User: What is the target, and where does the binder sit?

Expert: It is a dienelactone hydrolase domain-containing protein from Hyphomicrobiales. The site combines a short stretch of strand, a glycine-containing loop and neighbouring helices. All structures and binding effects described here are computed, not measured.

User: Here are the sequences.

Target: MKRRTFLVKTAEYVAGMAAMATLPSLVAEEFARAAQIPSDVRRLHTERLALDTDWGQLDCYLARPDDTAPHPGVLVLHDKLGLTPHFEEVTRRLALDGFAALAPDYASRFGGTPTERGPALETVEMESRSNMLADTRSALGWLKSNGVSNGKIGAIGFGLGATAIDDLVTNGTDLDGAVIFYGHPPSITDAGAFRTPLLLNLAGKDQFVDPEIPAFVDLVRKTGLKAEIFTYENTERGFDDDSDGAHYSAGAAKLAWSRTIEFIKVNLQVS

Starting minibinder: AMERIRRLFEGVTDPEDREIAEEVLRNAEEFVERGNERVFKSIGRGAQRLLKDEEKFRALLRLLKKAME

The two are predicted to dock like this:
């Protein structure tokens, strides 16, 4: 009864999504992306966690399939404005695709991400890179040890979150795959020892990242490092965020997401 | 620095909110005097609830950030 009642409510909110879930097609995916995915979407378990750490409680947003099976795990690492509703939606979208997704809030040490953009930016700026690395490691450890992950773990990082990926994968952690949205590539000093496959979704107008790309492309070519790099012409940082009307690009967002899901399915899912 | 922080909460007069403000001020003093970052989350939660004025909230963040240096 509880599951049938939940499905009815979910169908009313996301009637096109309920149909999309039974019709795995581009049309179904387009309707899901055009509609905001509410937190009560059927077939998902969502939860706000407080992870115990040495410094206190790290706030995280969890979304995973509402079943008892283990699933590939994915960290969702937010941008400078913190764990916004957009990144909670990204976390839910991954769960709809069969992943156990966990999004740590890097503003947790100071009470969590504020609702207003100005305060959110300044609160997130209080975090050091070393604190972010420690928090990313805590979230990763939780995902590995709580029976929600099948042992395959990846990460998706957005802007600031790309720096978190860099720090993680260049300081002793291998991931099964990492996806970067409008952020710099990892600072790889030993390509022979680097084990994390990479997908970069770059904004076409990103003067902060663009200078690093030629050297990274050269590194990939010379060493055969596993990396895919896509640049989305005439886009800016935040092009995937439909709450950011100034920077959102629906076409680029759809294409980047499709490539992201294909990449993490290939690298994280066991046959 | 504590004098400036206390001034940010002068307008908090509701009795329930005042209790929260006094806890925030005790925790801020603990951080400023002892460097105890474990109280940071409590300071932030209380400040987000009480300091709806963005300029006051940002002023608190700047004062705490400076004390971290």
């Amino acid at each position: 009864m509880k599951r049938r009642t939940f499905l009815v409510k979910t169908a009313e909110y996301v009637a096109g999504m309920a149909a999309m879930a039974t019709l795995p097609s581009l049309v179904a995916e387009e309707f899901a992306r055009a509609a905001q995915i509410p937190s009560d979407v059927r077939r998902l378990h969502t939860e706000r966690l407080a992870l115990d750490t040495d410094w206190g409680q790290l706030d995280c947003y969890l979304a995973r399939p509402d079943d008892t099976a283990p699933h590939p795990g994915v960290l969702v690492l937010h941008d400078k404005l913190g764990l916004t509703p957009h990144f909670e939606e990204v976390t839910r979208r991954l769960a709809l695709d069969g992943f156990a997704a966990l999004a740590p809030d890097y503003a947790s040490r100071f009470g969590g991400t504020p609702t207003e953009r100005g305060p959110a930016l300044e609160t997130v700026e209080m975090e050091s890179r070393s604190n972010m690395l420690a928090d990313t490691r805590s979230a990763l450890g939780w995902l590995k040890s709580n029976g929600v992950s099948n042992g395959k773990i990846g990460a998706i990082g957005f802007g600031l979150g790309a720096t978190a990926i860099d720090d993680l994968v260049t300081n002793g952690t291998d991931l099964d795959g990492a996806v970067i949205f409008y952020g710099h590539p990892p600072s790889i000093t030993d390509a022979g020892a680097f084990r994390t496959p990479l997908l970069l979704n770059l904004a076409g107008k990103d003067q902060f990242v663009d200078p690093e790309i030629p050297a990274f492309v050269d590194l990939v070519r010379k060493t055969g490092l596993k990396a895919e790099i896509f640049t989305y012409e005439n886009t800016e940082r935040g092009f995937d965020d439909d709450s950011d009307g100034a920077h959102y690009s629906a076409g680029a967002a759809k294409l980047a997401w499709s490539r992201t899901i294909e990449f993490i399915k290939v690298n994280l899912q066991v046959s | 620095a504590m004098e400036r922080i206390r001034r940010l909460f002068e307008g908090v007069t509701d009795p329930e909110d005042r209790e929260i403000a006094e806890e925030v001020l005790r925790n801020a003093e603990e951080f400023v005097e002892r460097g105890n970052e474990r109280v940071f989350k409590s300071i932030g939660r209380g400040a987000q609830r009480l300091l709806k004025d963005e300029e006051k909230f940002r002023a608190l963040l700047r004062l705490l950030k400076k004390a971290m240096e």

How do they meet?

Expert: The 69-residue binder uses helix 3 to reach target D54, W55, Q57, D59 and the loop from R109 to P114. Helix 4 lies against target P114, P119, E122 and M126. Each variant adds binder mutations to the incumbent, the best design so far, and is compared with it.

User: What does K41->R do?

Expert: Predicted binding is about the same, so lysine stays. On helix 3, K41 forms a salt bridge with target D59 and hydrogen bonds to the backbone of target Q57 and R109. Arginine keeps these and adds a bond to the target's S108 backbone, without evident benefit.

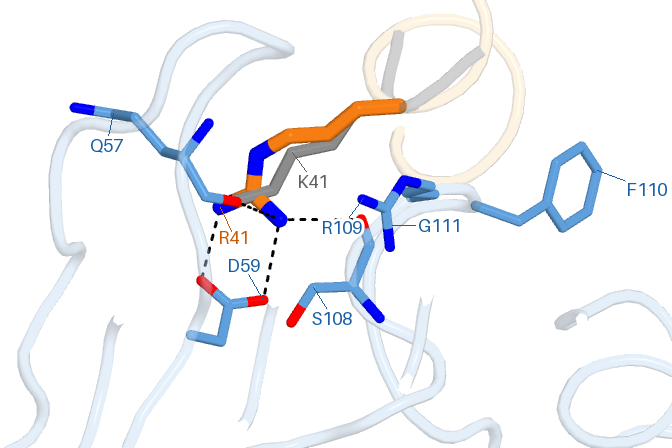
K41->R near target Q57, D59, S108 and R109, with the old side chain gray, the new one orange and target residues blue. Dashes in these pictures mark polar contacts in a single prediction; some don't hold up in repeat predictions, and the text doesn't count them.

User: And L64->H?

Expert: Predicted binding is weaker. L64, on helix 4, only grazes target M126, yet the histidine variant cannot be placed reliably on the target. So small a contact does not explain the loss.

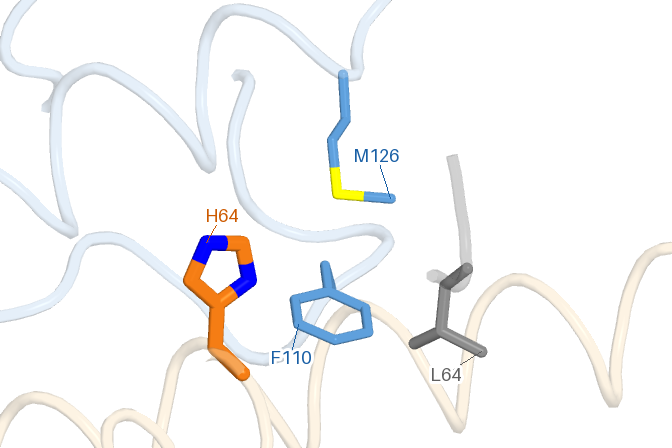
L64->H overlaid on the incumbent's pose, near target F110 and M126.

User: What about R58->I?

Expert: It gives stronger predicted binding and becomes the incumbent. R58, on helix 4, rests against target E122 and forms a salt bridge with it. Isoleucine gives up the charge pair but keeps the contact, suggesting that compact nonpolar packing is worth more here.

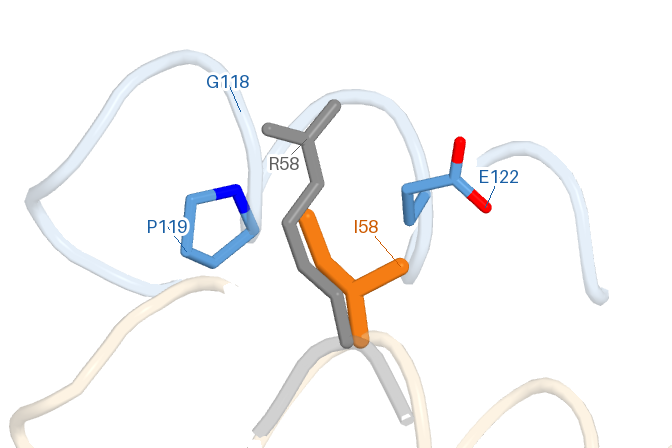
R58->I beside target G118, P119 and E122.

User: How does R45->I + L61->E fare?

Expert: Predicted binding is far weaker. In the incumbent, R45 on helix 3 pairs with target D59 and touches target G111, while L61 on helix 4 lies against target E122 and T123. The variant has no dependable docking arrangement, and this pair alone cannot show which mutation is responsible.

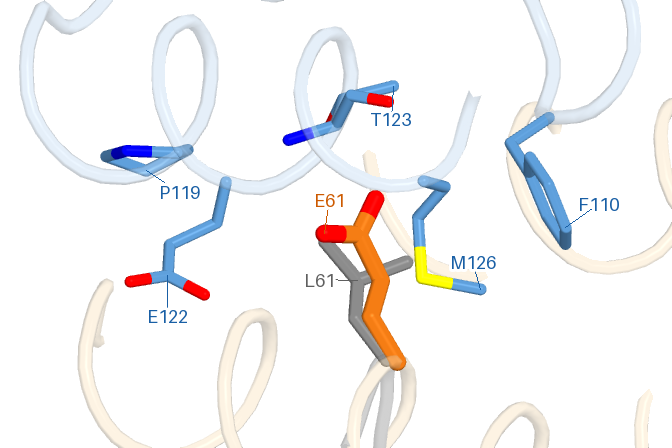
L61->E from the paired variant, overlaid on the incumbent's pose near target E122, T123 and M126.

User: And L61->E alone?

Expert: This is also far weaker in predicted binding, with no clear placement. Glutamate would put a negative charge beside target E122, where leucine offers a nonpolar surface, so repulsion and the cost of burying charge are plausible causes. This mutation suffices for a large loss, leaving the effect of R45->I unknown.

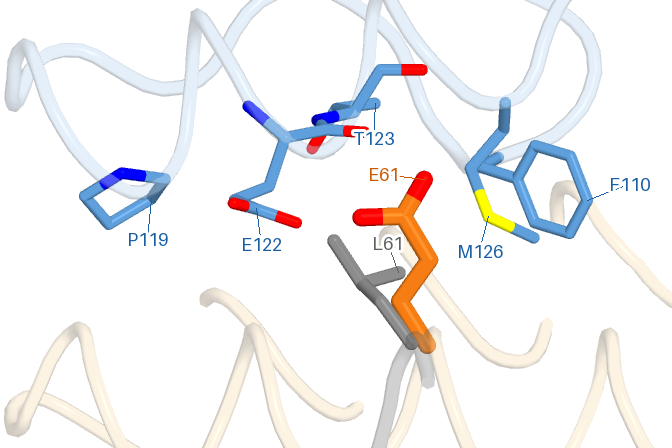
L61->E overlaid on the incumbent's pose, near target E122, T123 and M126.

User: What happens with M68->T?

Expert: Predicted binding hardly changes, and methionine is kept. M68, on helix 4, touches target F110, whereas threonine makes no lasting contact. Binder F40 meanwhile gains contact with target M126, which may compensate, or the methionine contact may simply matter little.

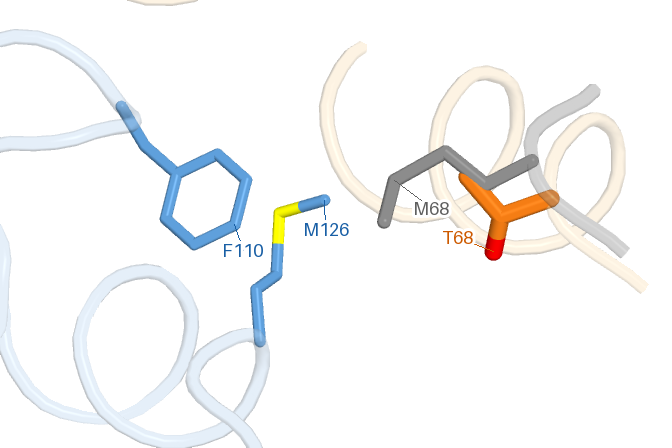
M68->T near target F110 and M126.

User: What about R45->E?

Expert: The variant has far weaker predicted binding. Arginine supplies a salt bridge to target D59 and contact with target G111, and with glutamate the binder's position becomes uncertain. Reversing the charge probably turns attraction to that aspartate into repulsion.

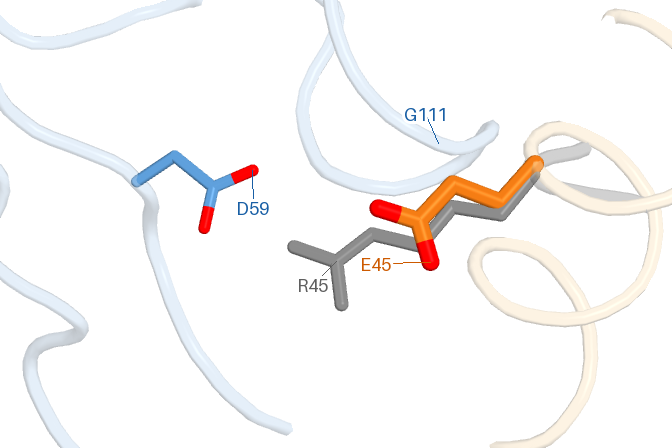
R45->E overlaid on the incumbent's pose, near target D59 and G111.

User: And L61->M?

Expert: Predicted binding is far stronger, making this the incumbent, with I58 retained. Where leucine meets target E122 and T123, methionine reaches target M126. Other contacts appear too: binder K41 with target S108, binder I58 with target G118, and closer packing of binder R62 against target E122. A flexible, unbranched nonpolar chain may let both helices settle more snugly.

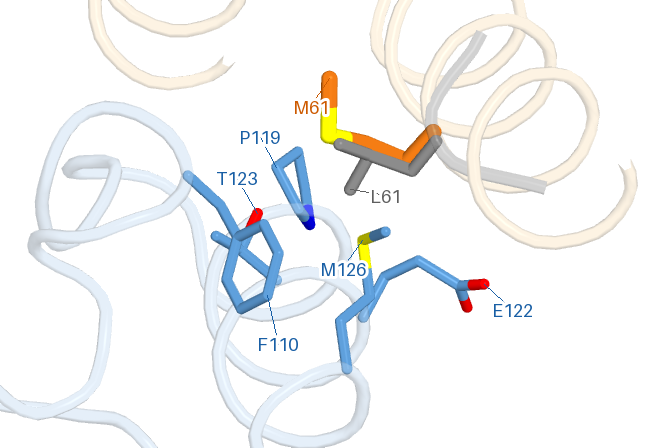
L61->M among target F110, E122, T123 and M126.

User: What does Q48->N + F57->R do?

Expert: It makes predicted binding far weaker. Q48, on helix 3, hydrogen bonds to the backbone of target G111 and G112, and F57, on helix 4, covers target P114 and P119. The variant has no trustworthy placement. Asparagine may be too short, and arginine may suit the proline rings poorly, but the effects are not separated.

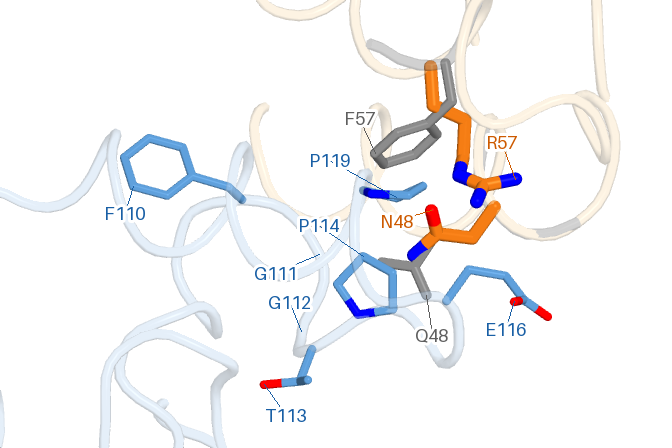
Q48->N + F57->R overlaid on the incumbent's pose, near target G111, G112, P114 and P119.

User: How about F40->L + E54->P?

Expert: Predicted binding is stronger, and both mutations join the incumbent. On helix 3, leucine keeps phenylalanine's contact with target F110 but loses target M126. On helix 4, E54 sits near the like charge of target E116. Proline removes that pairing, still touches target P119 and adds target V27 and A28. Less repulsion and more nonpolar contact could help, though this variant cannot credit either mutation alone.

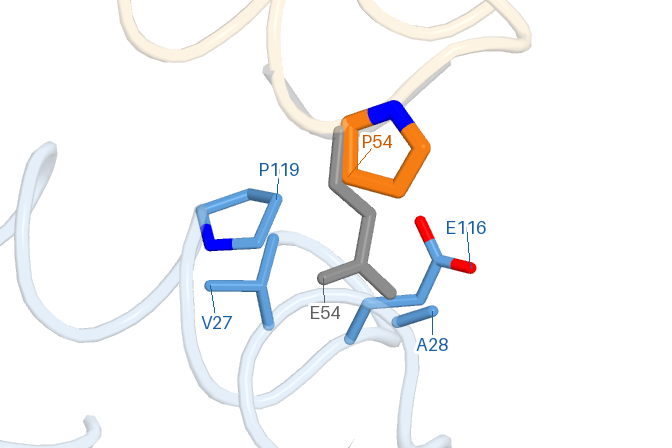
E54->P near target V27, A28, E116 and P119, with the old binder overlaid on the new pose.

User: And L40->F + K41->R?

Expert: The pair yields weaker predicted binding. Phenylalanine regains target M126 and arginine bonds to the target's S108 backbone, but binder M68 loses its contact with target F110. Added contacts at the mutated positions need not improve the whole interface.

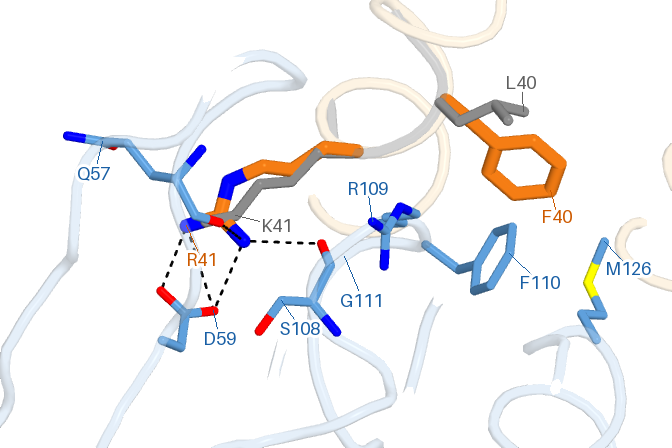
L40->F + K41->R near target Q57, D59, S108, F110 and M126.

User: What about K41->R alone on this incumbent?

Expert: Predicted binding is essentially unchanged, so K41 remains. Arginine again preserves the salt bridge to target D59 and adds the bond to target S108. This points to L40->F as the likely cause of the preceding loss, and suggests that leucine fits better beside target F110.

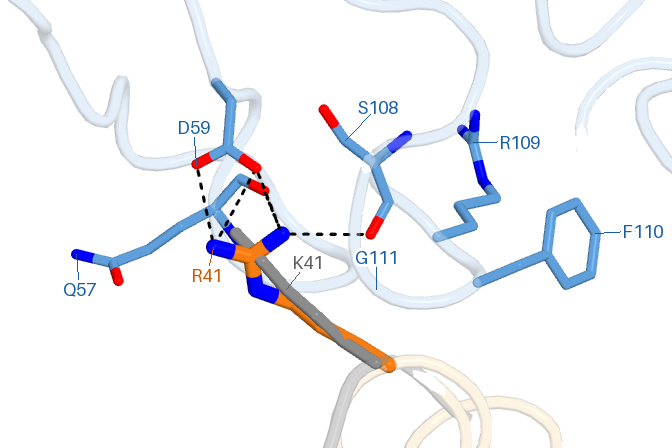
K41->R beside target Q57, D59, S108 and R109.

User: How does M61->Y fare?

Expert: Far weaker binding is predicted. In this incumbent, methionine nestles against target E122 and M126, while the tyrosine variant finds no convincing position. Its rigid ring is probably too bulky for a spot that accepts leucine and favors methionine.

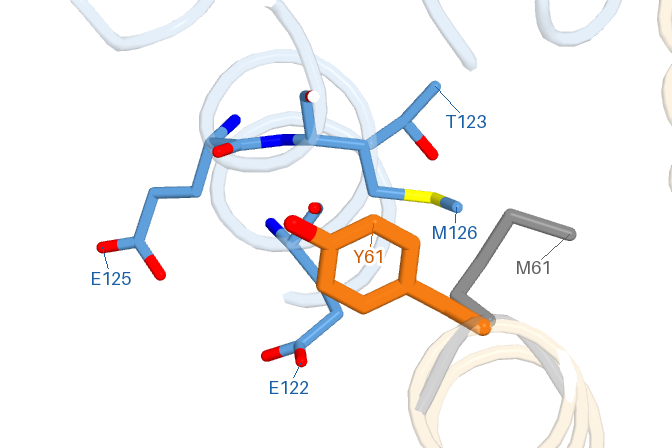
M61->Y overlaid on the incumbent's pose, near target E122, T123, E125 and M126.

User: And E55->V?

Expert: Predicted binding comes out weaker. E55, on helix 4, just brushes target V27, and valine has no consistent target contact. The contacts leave this result unexplained.

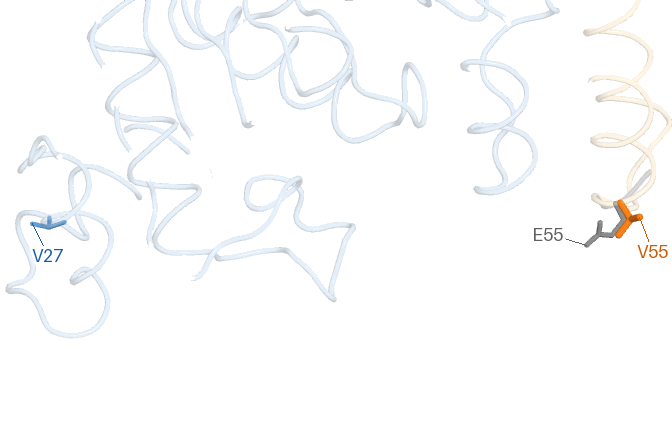
E55->V near target V27.

User: What happens with L40->I + R62->K?

Expert: Together they leave predicted binding far weaker. L40 rests on target F110, and R62, on helix 4, both lies against target E122 and forms a salt bridge with it. Although the swaps look conservative, the variant cannot be docked with confidence. Isoleucine branches nearer the backbone and lysine lacks arginine's broad, flat charged group, so either or both could spoil the fit.

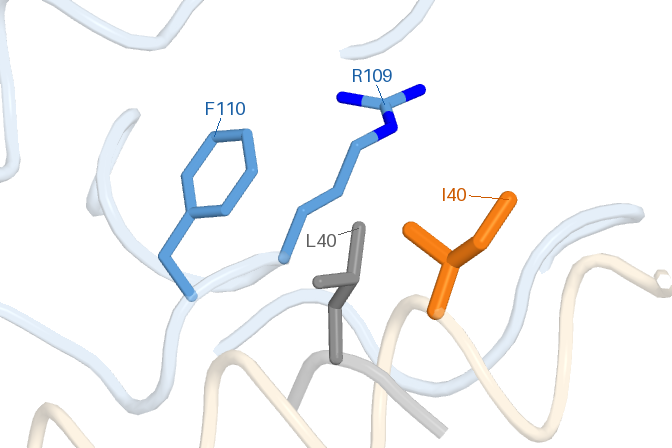
L40->I from the paired variant, overlaid on the incumbent's pose near target R109 and F110.

User: What about K41->E + F57->I?

Expert: Predicted binding is far weaker, and the bound arrangement is unresolved. Glutamate would face target D59 with a like charge in place of lysine's salt bridge. Isoleucine would remove the aromatic ring from target P114 and P119. Both are plausible causes, but neither is tested alone.

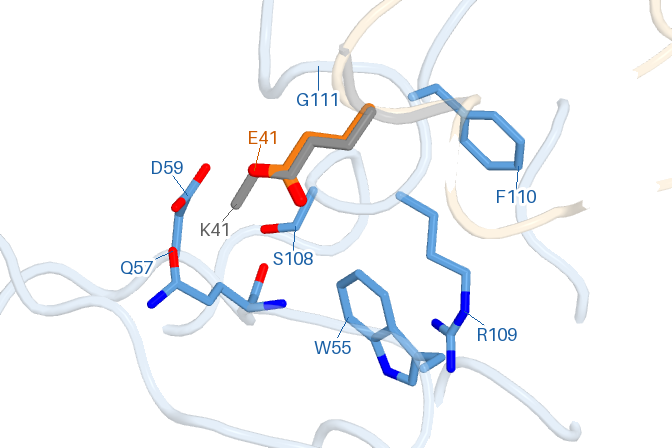
K41->E from the paired variant, overlaid on the incumbent's pose near target Q57, D59, S108 and R109.

User: And I58->E?

Expert: This mutation makes predicted binding weaker. Glutamate touches target G118, P119 and E122, just as isoleucine does, so the difference probably lies in chemistry: it brings an acid next to another acid. Isoleucine outperforms both arginine and glutamate here, consistent with a preference for nonpolar packing.

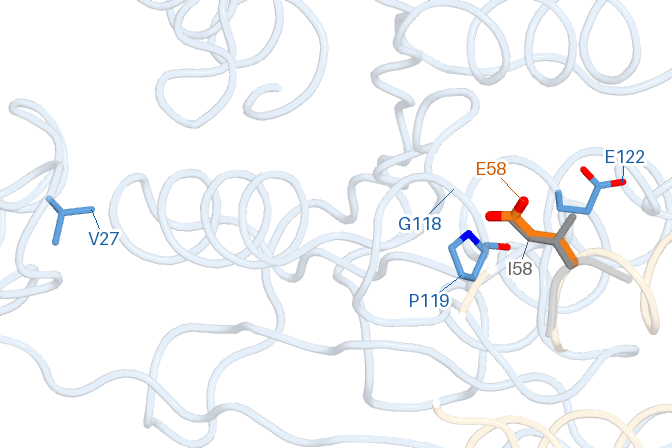
I58->E near target V27, G118, P119 and E122.

User: What does L40->F + Q48->V do?

Expert: The result is far weaker predicted binding, with no reliable placement. Valine cannot make glutamine's side-chain hydrogen bonds to the backbone of target G111 and G112. That may explain much of the loss, but phenylalanine beside target F110 is already suspect, so valine's share is uncertain.

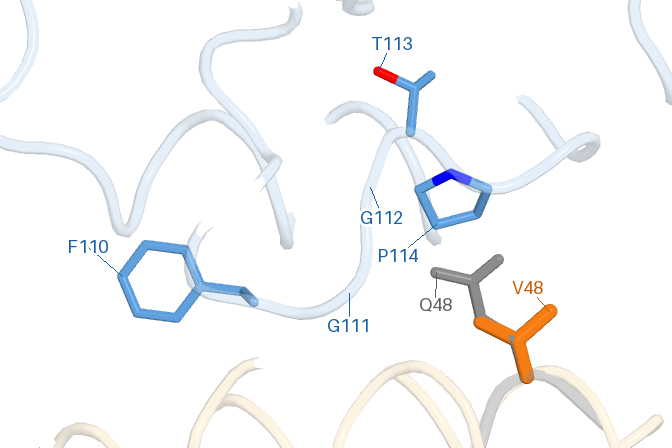
Q48->V from the paired variant, overlaid on the incumbent's pose near target G111, G112 and P114.

User: Which design ranks best overall?

Expert: The incumbent carrying F40->L + E54->P + R58->I + L61->M. Its predicted binding is far stronger than the starting design's, and its interface is modelled with confidence.

Final sequence: AMERIRRLFEGVTDPEDREIAEEVLRNAEEFVERGNERVLKSIGRGAQRLLKDPEKFIALMRLLKKAME

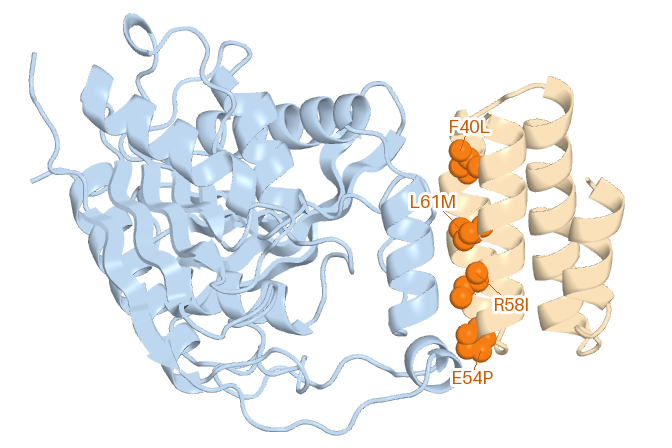
The whole final complex, with the target pale blue, the binder pale orange and the side chains that differ from the start as orange spheres.

User: What does this target want from a binder?

Expert: On binder helix 3, the predictions favor positive charge near target D59, with lysine or arginine at 41 and arginine at 45, and leucine at 40 against target F110. Binder R38 and Q48 hydrogen bond to the target's backbone, though the first is never varied and the second changes only in pairs.

On helix 4, they favor nonpolar side chains of suitable shape, above all methionine at 61 against target M126, and isoleucine at 58 beside target P119 and E122. The best design also has proline at 54, phenylalanine at 57 over the target's prolines, and arginine at 62 paired with target E122, although evidence for these comes from double mutations.

The predictions argue against glutamate at binder 45, 58 and 61, and probably 41, and against tyrosine at 61 and probably phenylalanine at 40. At the binder's margins, threonine is tolerated at 68, but valine at 55 and histidine at 64 are disfavored even though those positions scarcely reach the target.